# Shaping a nanobody against the potassium binding protein Kbp

The target was bacterial Kbp, possibly just one domain of it: MSNEEGIAGGAGMEGAAGGAGKTERTYVVQSGDTLSKIAKQYYGDANKYMDIFNANKDKLSDPDKIQVGQELIIP

The starting binder was a nanobody (VHH): EVQLQASGGGFVQPGGSLRLSCAASGSTFSSLDMGWFRQAPGKEREFVSAILSNPSGTSYYADSVKGRFTISRDNSKNTVYLQMNSLRAEDTATYYCAPIRASRPPGAKRYWGQGTQVTVSS

In silico complex, binder last:
């Protein structure tokens, strides 16, 4: 808890030093999938399904509703 | 079987606050991830907020409500709350609470109940 010391990664030498590099992987929804199942597959923890939902809010309106063929970002 | 009853809606002016409650009956509430959803007339129901059943109560929010709404839970009362501050006209909707987690396919149903109406109007 303590302090919310906002060390923003500090000096932020410019982006050549990929300290905050992005890794995007995707998964195309298959028949019978749920976000819980996909989370279990990628993280070993079905309870991380909301992390997948949160990364795909432009496509998903409900964590319990995904469609076969949707391409989801897996953060 | 879990039964959920949302309440606390009403009429409020823009900038106002309301606190919604969602009381569950049943013995498994503390193991359920819970969510708030809303549906305005003529629109599809949309996700508003979620709180997981983990000990820290990890919470998630739709971008449109982040910073204004706060979800919380009290397992001793089998209740989830949604504190809504800085309300706007676009928050007008019927609000529903429901467990989150895809059930076993196929034909899994989510029971929505009646919901509680929130109307934000000057």
């Amino acid at each position: 808890m303590s302090n919310e010391e906002g060390i923003a990664g500090g000096a932020g030498m410019e982006g050549a030093a990929g300290g905050a590099g992005k890794t995007e992987r995707t998964y195309v929804v298959q028949s019978g999938d749920t976000l819980s199942k996909i989370a279990k597959q990628y993280y070993g923890d079905a309870n991380k399904y909301m992390d997948i939902f949160n990364a795909n809010k432009d496509k998903l309106s409900d964590p319990d509703k995904i469609q076969v063929g949707q391409e989801l970002i897996i953060p | 079987e879990v039964q959920l009853q949302a309440s606390g809606g009403g009429f409020v002016q823009p900038g106002g606050s309301l606190r919604l409650s969602c009381a569950a009956s049943g013995s498994t509430f503390s193991s359920l991830d819970m969510g708030w959803f809303r549906q305005a007339p003529g629109k599809e129901r949309e996700f508003v907020s979620a709180i997981l059943s983990n000990p820290s109560g990890t919470s998630y929010y739709a971008d449109s409500v982040k910073g204004r709404f706060t979800i919380s839970r009290d397992n001793s009362k089998n209740t989830v709350y949604l504190q809504m501050n800085s309300l706007r006209a676009e928050d007008t909707a019927t609000y529903y609470c429901a467990p989150i987690r895809a059930s076993r396919p196929p034909g899994a149903k989510r029971y929505w109940g009646q919901g509680t109406q929130v109307t934000v109007s000057s």

The site on Kbp combined helical residues (Ser36, Tyr49, Met50, Asp51, Phe53, Asn54) with loop residues (Asp45 to Lys48, Lys57, Ser61 to Asp64). It offered hydrophobic surface amid polar and charged side chains, several of them acidic.

All structures and binding effects here were computed, so each should be read as a prediction and not a measurement. Numbering runs sequentially along each chain and follows no antibody scheme. Each step made its swaps in the best design so far and was compared with it. At first that was the starting nanobody, which had no reliable placement on Kbp.

## Step 1: p.Asp33Arg and p.Arg110Lys

Swapping Asp33 in CDR1 for arginine and Arg110 in CDR3 for lysine was predicted to weaken binding. The pair added positive charge, but neither design docked convincingly, so no contacts could explain the result.

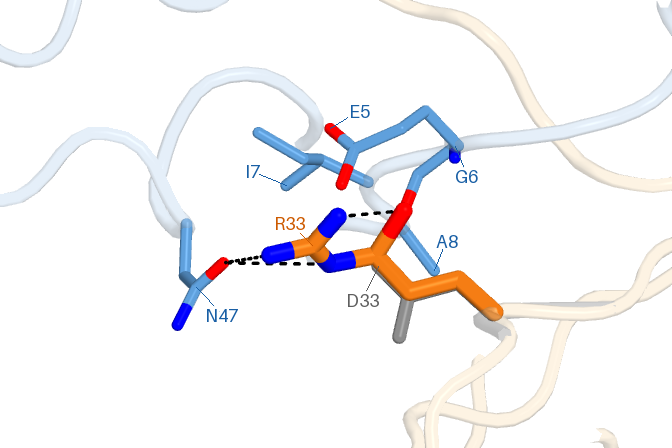
The p.Asp33Arg swap with target Glu5 to Ala8 and Asn47, the old binder overlaid on the new pose (old side chain gray, new orange, target residues blue). The close-ups each come from a single predicted structure, whose polar contacts are dashed; the text goes by what most predictions agree on, which may be fewer bonds.

## Step 2: p.Leu52Pro

Proline in place of CDR2 Leu52 came out behind in the prediction. Proline restricts the backbone and removes a hydrogen-bond donor, but with the placement still uncertain, the cause remained open.

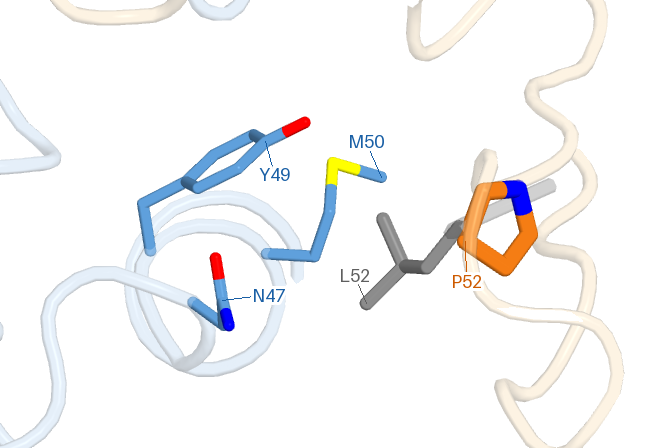
The p.Leu52Pro swap with target Asn47, Tyr49 and Met50.

## Step 3: p.Ile100Tyr

Changing CDR3 Ile100 to tyrosine was predicted to diminish binding. The larger, aromatic side chain brought no dependable binding mode to interpret, and the starting nanobody remained the best design so far.

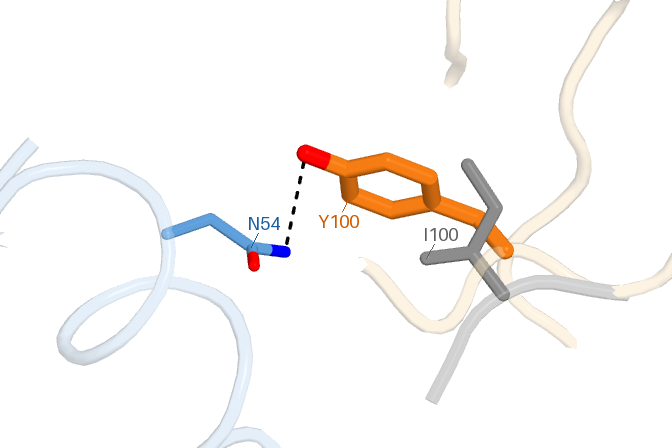
The p.Ile100Tyr swap with target Asn54, the old binder overlaid on the new pose.

## Step 4: p.Arg101Gly

With CDR3 Arg101 replaced by glycine, predicted binding was improved. The nanobody now took a defined position, with the Gly101 backbone hydrogen-bonded to target Asp64. Arginine might seem the natural partner for an aspartate, but shedding its bulk, or gaining glycine's flexibility, may have let the loop settle against Kbp. This variant became the best design so far.

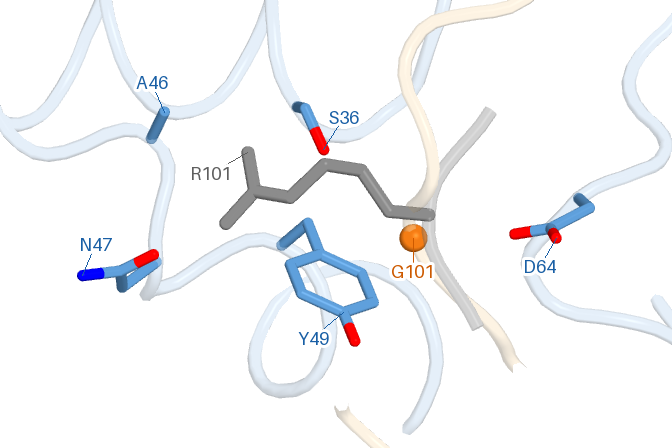
The p.Arg101Gly swap with target Ser36, Ala46, Asn47, Tyr49 and Asp64.

## Step 5: p.Ile100Leu and p.Ala102His

Leucine at 100 and histidine at 102, both in CDR3, left predicted binding essentially unchanged. Ile100 had rested against target Tyr49, Met50 and Pro63, whereas leucine kept only Tyr49. Ala102 had merely grazed target Asp64, while histidine lay against target Ser36, Ala46 and Tyr49 and hydrogen-bonded to Asn47. Gain and loss may have cancelled, and neither swap was kept.

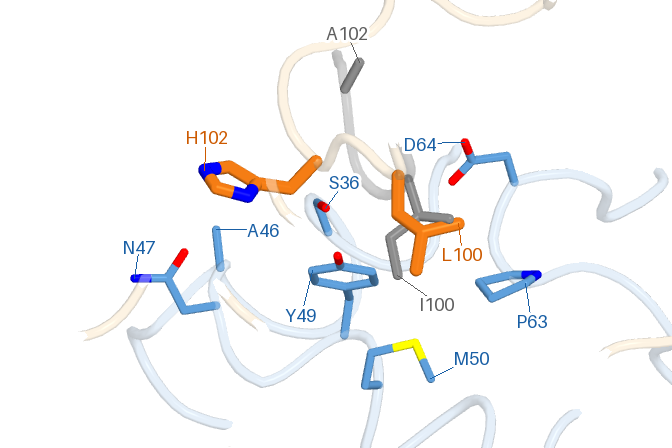
The p.Ile100Leu and p.Ala102His swaps with target Ser36, Ala46, Asn47, Tyr49, Met50, Pro63 and Asp64.

## Step 6: p.Gly57Tyr and p.Thr58Pro

Tyrosine at 57 and proline at 58, neighbors in CDR2, were predicted to strengthen binding greatly. Gly57 had made no lasting contact, but tyrosine hydrogen-bonded to target Asp45 and packed against Asp45 and Asn47. Its ring and hydroxyl seemed well matched to this polar loop. Binder Ala50 also came against target Met50, and binder Leu52 against target Asn47.

Like the threonine before it, Pro58 had no stable contact with Kbp, though it may have stiffened CDR2. The credit could not be divided, and both swaps entered the best design so far.

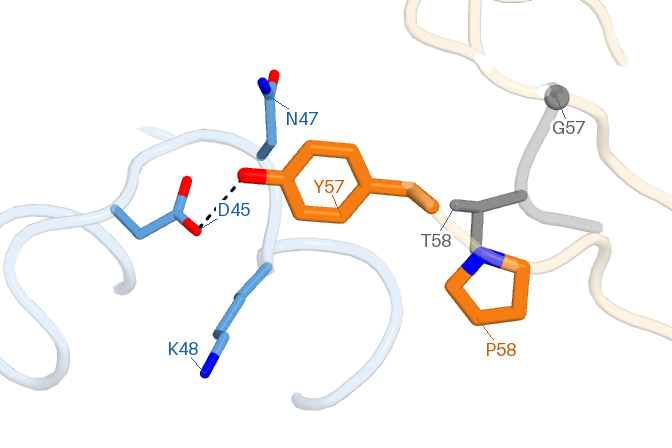
The p.Gly57Tyr and p.Thr58Pro swaps with target Asp45, Asn47 and Lys48, the old binder overlaid on the new pose.

## Step 7: p.Asn54Gln and p.Gly101Asp

The variant with glutamine at CDR2 position 54 and aspartate at CDR3 position 101 was expected to be a weaker binder. Gln54 only brushed target Asn47, as asparagine had, and the backbone bond from 101 to target Asp64 survived. A carboxylate near Asp64 could have been repelled, although the contacts did not establish this. The pair was dropped.

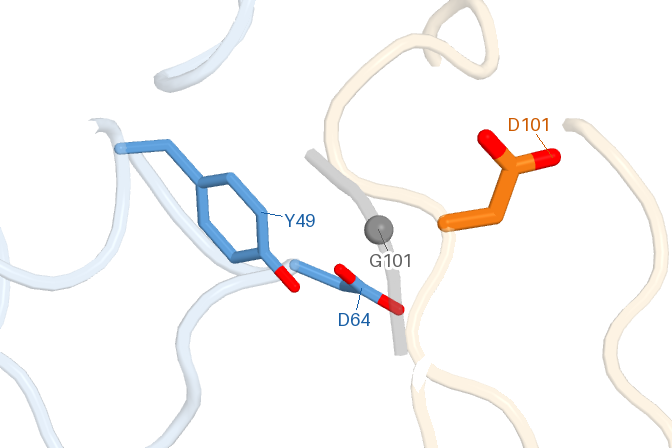
The p.Gly101Asp swap with target Tyr49 and Asp64.

## Step 8: p.Arg104Trp

Exchanging CDR3 Arg104 for tryptophan made no clear difference to predicted binding. The arginine's salt bridge with target Asp64 gave way to a hydrogen bond and packing against the same residue. The indole apparently compensated for the lost charge pair, but offered no advantage, so arginine stayed.

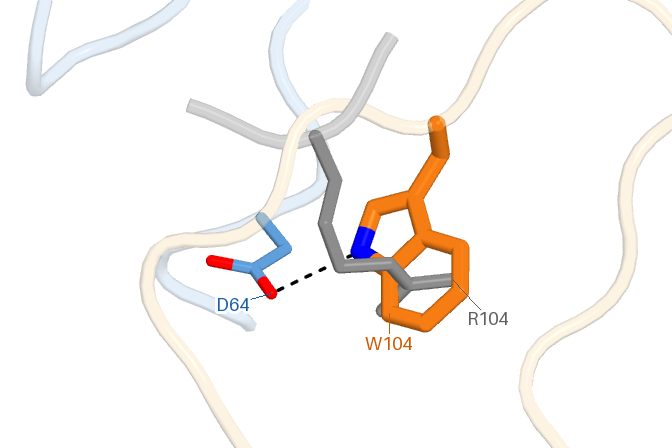
The p.Arg104Trp swap with target Asp64.

## Step 9: p.Ile100Val and p.Arg104Tyr

Predicted binding was reduced when CDR3 received valine at 100 and tyrosine at 104. Valine, one carbon smaller than isoleucine, still reached target Pro63 but lost Tyr49. Tyr104 leaned on target Asp64 with neither arginine's salt bridge nor tryptophan's hydrogen bond. Either loss could have mattered, and both swaps were discarded.

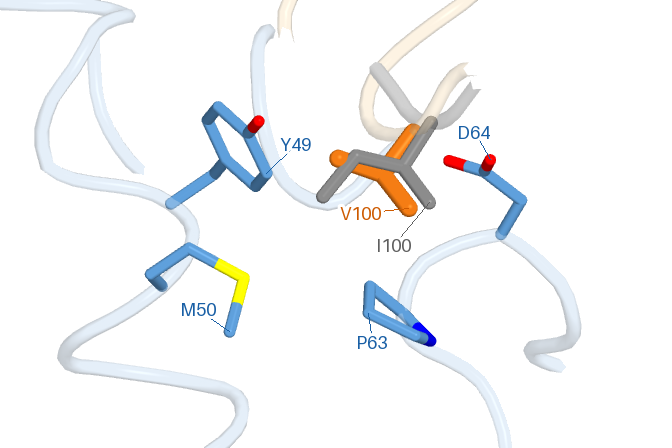
The p.Ile100Val swap with target Tyr49, Met50, Pro63 and Asp64.

## Step 10: p.Asn54Lys

Lysine in place of CDR2 Asn54 left predicted binding about the same. Both side chains only skimmed target Asn47, suggesting a position at the rim of the interface, where the new charge found no partner. The swap was not retained.

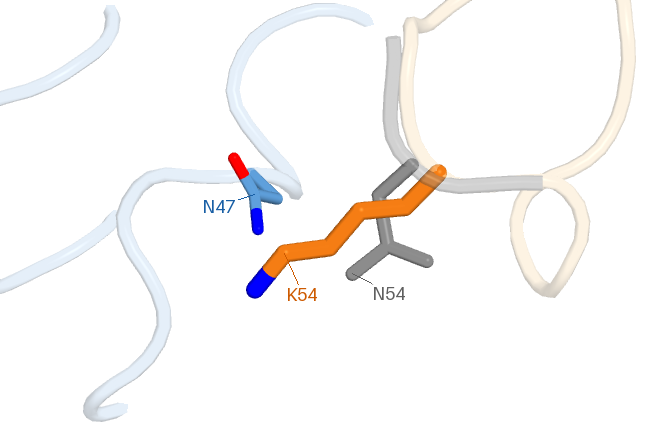
The p.Asn54Lys swap with target Asn47.

## Step 11: p.Leu52Asp and p.Gly101Asp

Aspartates at both CDR2 position 52 and CDR3 position 101 came out far behind in the prediction. Leu52 had packed against target Asn47 and Gly101 had bonded to target Asp64, but the variant could no longer be placed reliably. Asp101 had been compatible with docking in step 7, so the charge at 52, or the two together, probably disrupted the fit against this acidic surface. Neither was kept.

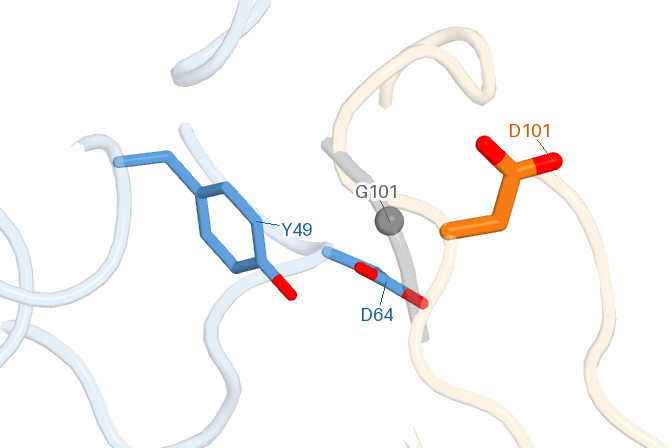
The p.Gly101Asp swap with target Tyr49 and Asp64.

## Step 12: p.Asn54Asp and p.Pro105Ala

Aspartate at CDR2 position 54 with alanine at CDR3 position 105 was predicted to boost binding. Residue 54 still had only a glancing contact with target Asn47, and 105 had no persistent contact before or after. The gain appeared elsewhere, as binder Ala102 settled against target Ala46. Removing the proline may have relaxed CDR3, but neither swap was tested alone. Both joined the best design so far.

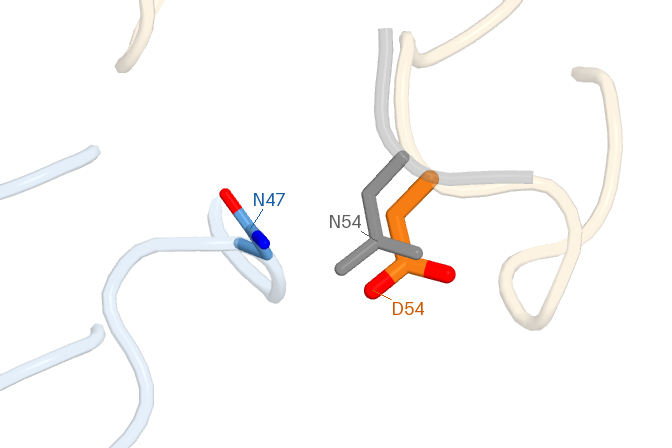
The p.Asn54Asp swap with target Asn47.

## Step 13: p.Asp33Glu and p.Arg110Gly

Glutamate at CDR1 position 33 and glycine at CDR3 position 110 were predicted to weaken binding severely. Asp33 had packed against target Tyr49 and hydrogen-bonded to it, while Arg110 had formed salt bridges with target Asp62 and Asp64. The variant had no trustworthy placement and was rejected. Losing the arginine was a plausible cause, though the longer acid at 33 might also have fitted poorly.

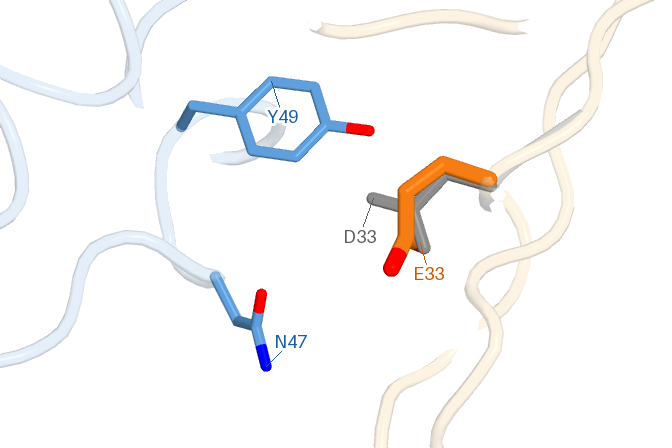
The p.Asp33Glu swap with target Asn47 and Tyr49, the variant overlaid on the earlier design's pose.

## Step 14: p.Tyr57Gly and p.Gly101Arg

Restoring the original glycine at 57 and arginine at 101 gave what was expected to be a much weaker binder. Gly57 lost the hold on target Asp45 and Asn47, and binder Leu52 also left Asn47. Arg101 kept the backbone bond to target Asp64, and binder Ala102 gained one. However, Ala102 left target Ala46 and binder Arg104 lost its salt bridge, suggesting that CDR3 had shifted. Tyr57 and Gly101 stayed.

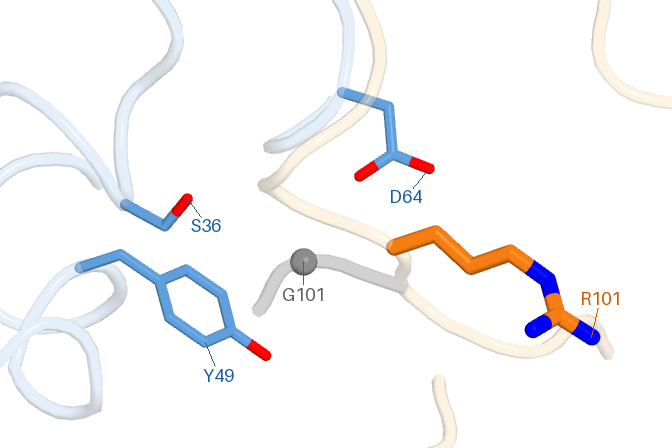
The p.Gly101Arg swap with target Ser36, Tyr49 and Asp64.

## Step 15: p.Ala50Ile and p.Gly101Lys

Isoleucine at CDR2 position 50 with lysine at 101 sharply reduced predicted binding. Ile50 met target Met50 as alanine had, and Lys101 retained the backbone bond to target Asp64. Binder Ala102 gained backbone bonds to target Leu35 and Asp64 but again left Ala46. Crowding at either swapped position might have outweighed these new bonds, and the pair was set aside.

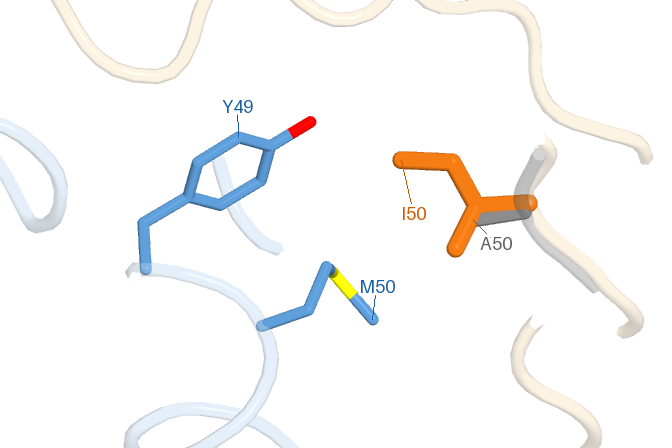
The p.Ala50Ile swap with target Tyr49 and Met50.

## Step 16: p.Leu52Ser and p.Gly101Val

Serine at 52 and valine at 101 were predicted to diminish binding substantially. The short, polar serine gave up leucine's contact with target Asn47. Val101 preserved the backbone bond to target Asp64, but binder Ala102 moved from target Ala46 to Asp64, and binder Arg104 lost its salt bridge. Binder Phe47 gained packing against target Pro63, apparently too little to compensate. Neither swap was carried forward.

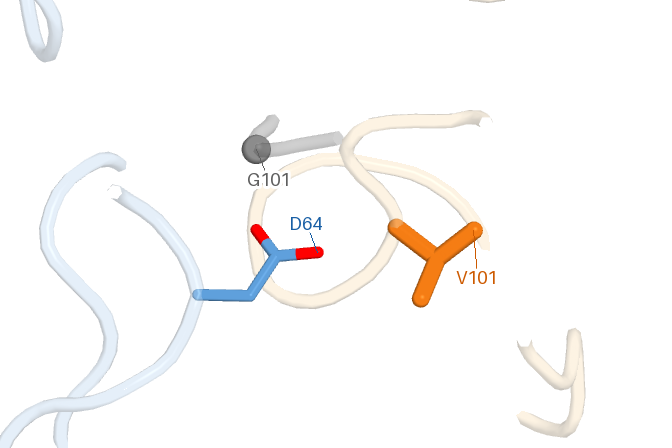
The p.Gly101Val swap with target Asp64, the old binder overlaid on the new pose.

## Step 17: p.Tyr57Phe and p.Pro99Tyr

Phenylalanine at 57 with tyrosine at CDR3 position 99 came out behind in the prediction. Lacking a hydroxyl, Phe57 lost the hydrogen bond to target Asp45 and lay against Asn47 and Lys48. Tyr99, like proline, scarcely reached target Asp64. Binder Leu52 shifted from target Asn47 to Met50, and binder Ala102 lost target Ala46 and its backbone bond to Ser36. The hydroxyl probably mattered, but removing Pro99 could also have reshaped CDR3. Both swaps were dropped.

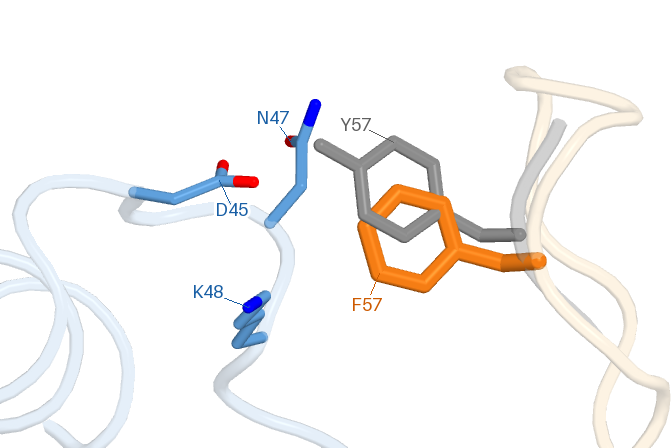
The p.Tyr57Phe swap with target Asp45, Asn47 and Lys48.

## Step 18: p.Tyr57Asp and p.Gly101His

With aspartate at 57 and histidine at 101, predicted binding was greatly reduced. Asp57 made no sustained contact, as might be expected of a short acid near target Asp45. His101 lost the backbone bond and only grazed target Asp64. Binder Leu52 and Ala102 also parted from target Asn47 and Ala46, respectively. With both loops affected, the variant was discarded.

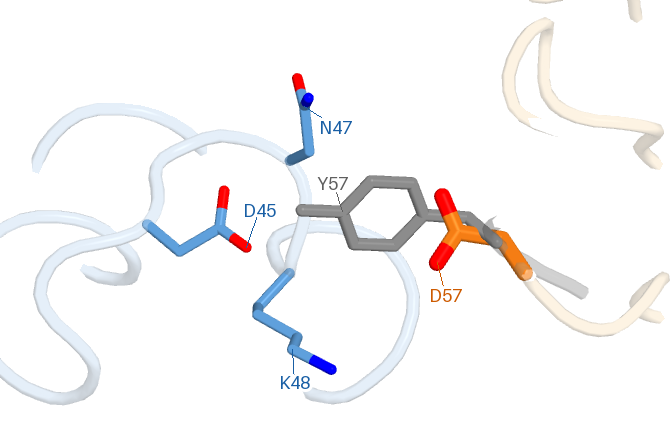
The p.Tyr57Asp swap with target Asp45, Asn47 and Lys48.

## Step 19: p.Tyr57His and p.Gly101Asn

Histidine at 57 and asparagine at 101 were predicted to weaken binding considerably. His57 kept the hydrogen bond to target Asp45 and the packing on Asn47, though it no longer packed against Asp45. Asn101 kept the backbone bond to target Asp64. Binder Asp54 gained a hydrogen bond to target Asn47, and binder Tyr60 gained packing against target Asp51.

However, binder Ala102 left target Ala46, and binder Arg104 lost its salt bridge. These losses recurred from steps 14 and 16, suggesting that a side chain at 101 disturbed its neighbors. The pair was not kept.

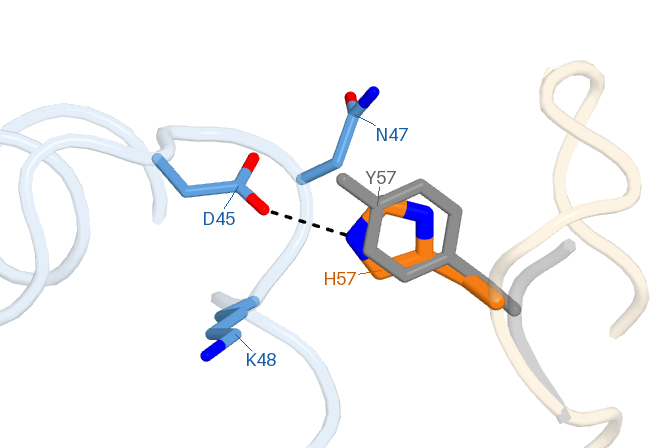
The p.Tyr57His swap with target Asp45, Asn47 and Lys48.

## The resulting design

The best design overall came from step 12 and carried p.Asn54Asp, p.Gly57Tyr, p.Thr58Pro, p.Arg101Gly and p.Pro105Ala. It had a confidently modeled interface and was expected to be a far stronger binder than the starting nanobody.

Its sequence was: EVQLQASGGGFVQPGGSLRLSCAASGSTFSSLDMGWFRQAPGKEREFVSAILSDPSYPSYYADSVKGRFTISRDNSKNTVYLQMNSLRAEDTATYYCAPIGASRAPGAKRYWGQGTQVTVSS

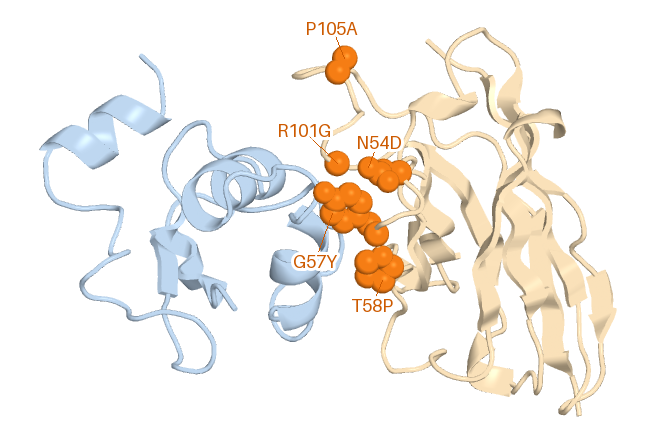
The whole final complex, with Kbp in pale blue, the nanobody in pale orange and the side chains that differ from the start as orange spheres.

## What Kbp wants from a binder

In CDR3, the predictions favored glycine at 101, with its backbone bonded to target Asp64. Every replacement fared worse, though each came with a second swap. They also favored Ile100 against target Tyr49 and Pro63, and Arg110 paired with target Asp62 and Asp64. Position 104 accepted arginine or tryptophan, each making a polar contact with Asp64. Ala102 sat against target Ala46 and Tyr49, with its backbone bonded to Ser36.

In CDR2, the predictions favored tyrosine at 57, providing both a ring and a hydrogen-bond donor for the target's Asp45 to Asn47 loop, with proline beside it. Hydrophobic Leu52 met target Asn47, and small Ala50 met target Met50. Position 54 was more permissive, and aspartate there was favored in combination with Ala105. In CDR1, Asp33 hydrogen-bonded to target Tyr49.

The binder's framework, never varied, supplied the rest. Its Phe37 lay against target Asp62 and Pro63, and its Phe47 against target Met50 and Phe53, with a backbone bond to Ser61. Its Tyr60 packed against target Met50 and Asn54 and bonded to Asp51. Target Lys57 met the backbone of binder Tyr61 and formed a salt bridge with binder Asp63, although binder Lys66 placed a like charge nearby.

The predictions disfavored variants that added a side chain at 101, gave up Tyr57, put a short polar residue at 52 or stripped away Arg110. Most of that evidence came from paired swaps. It suggested that Kbp rewarded loops that could sit close against it, and that extra hydrogen bonds did not make up for disturbing that fit.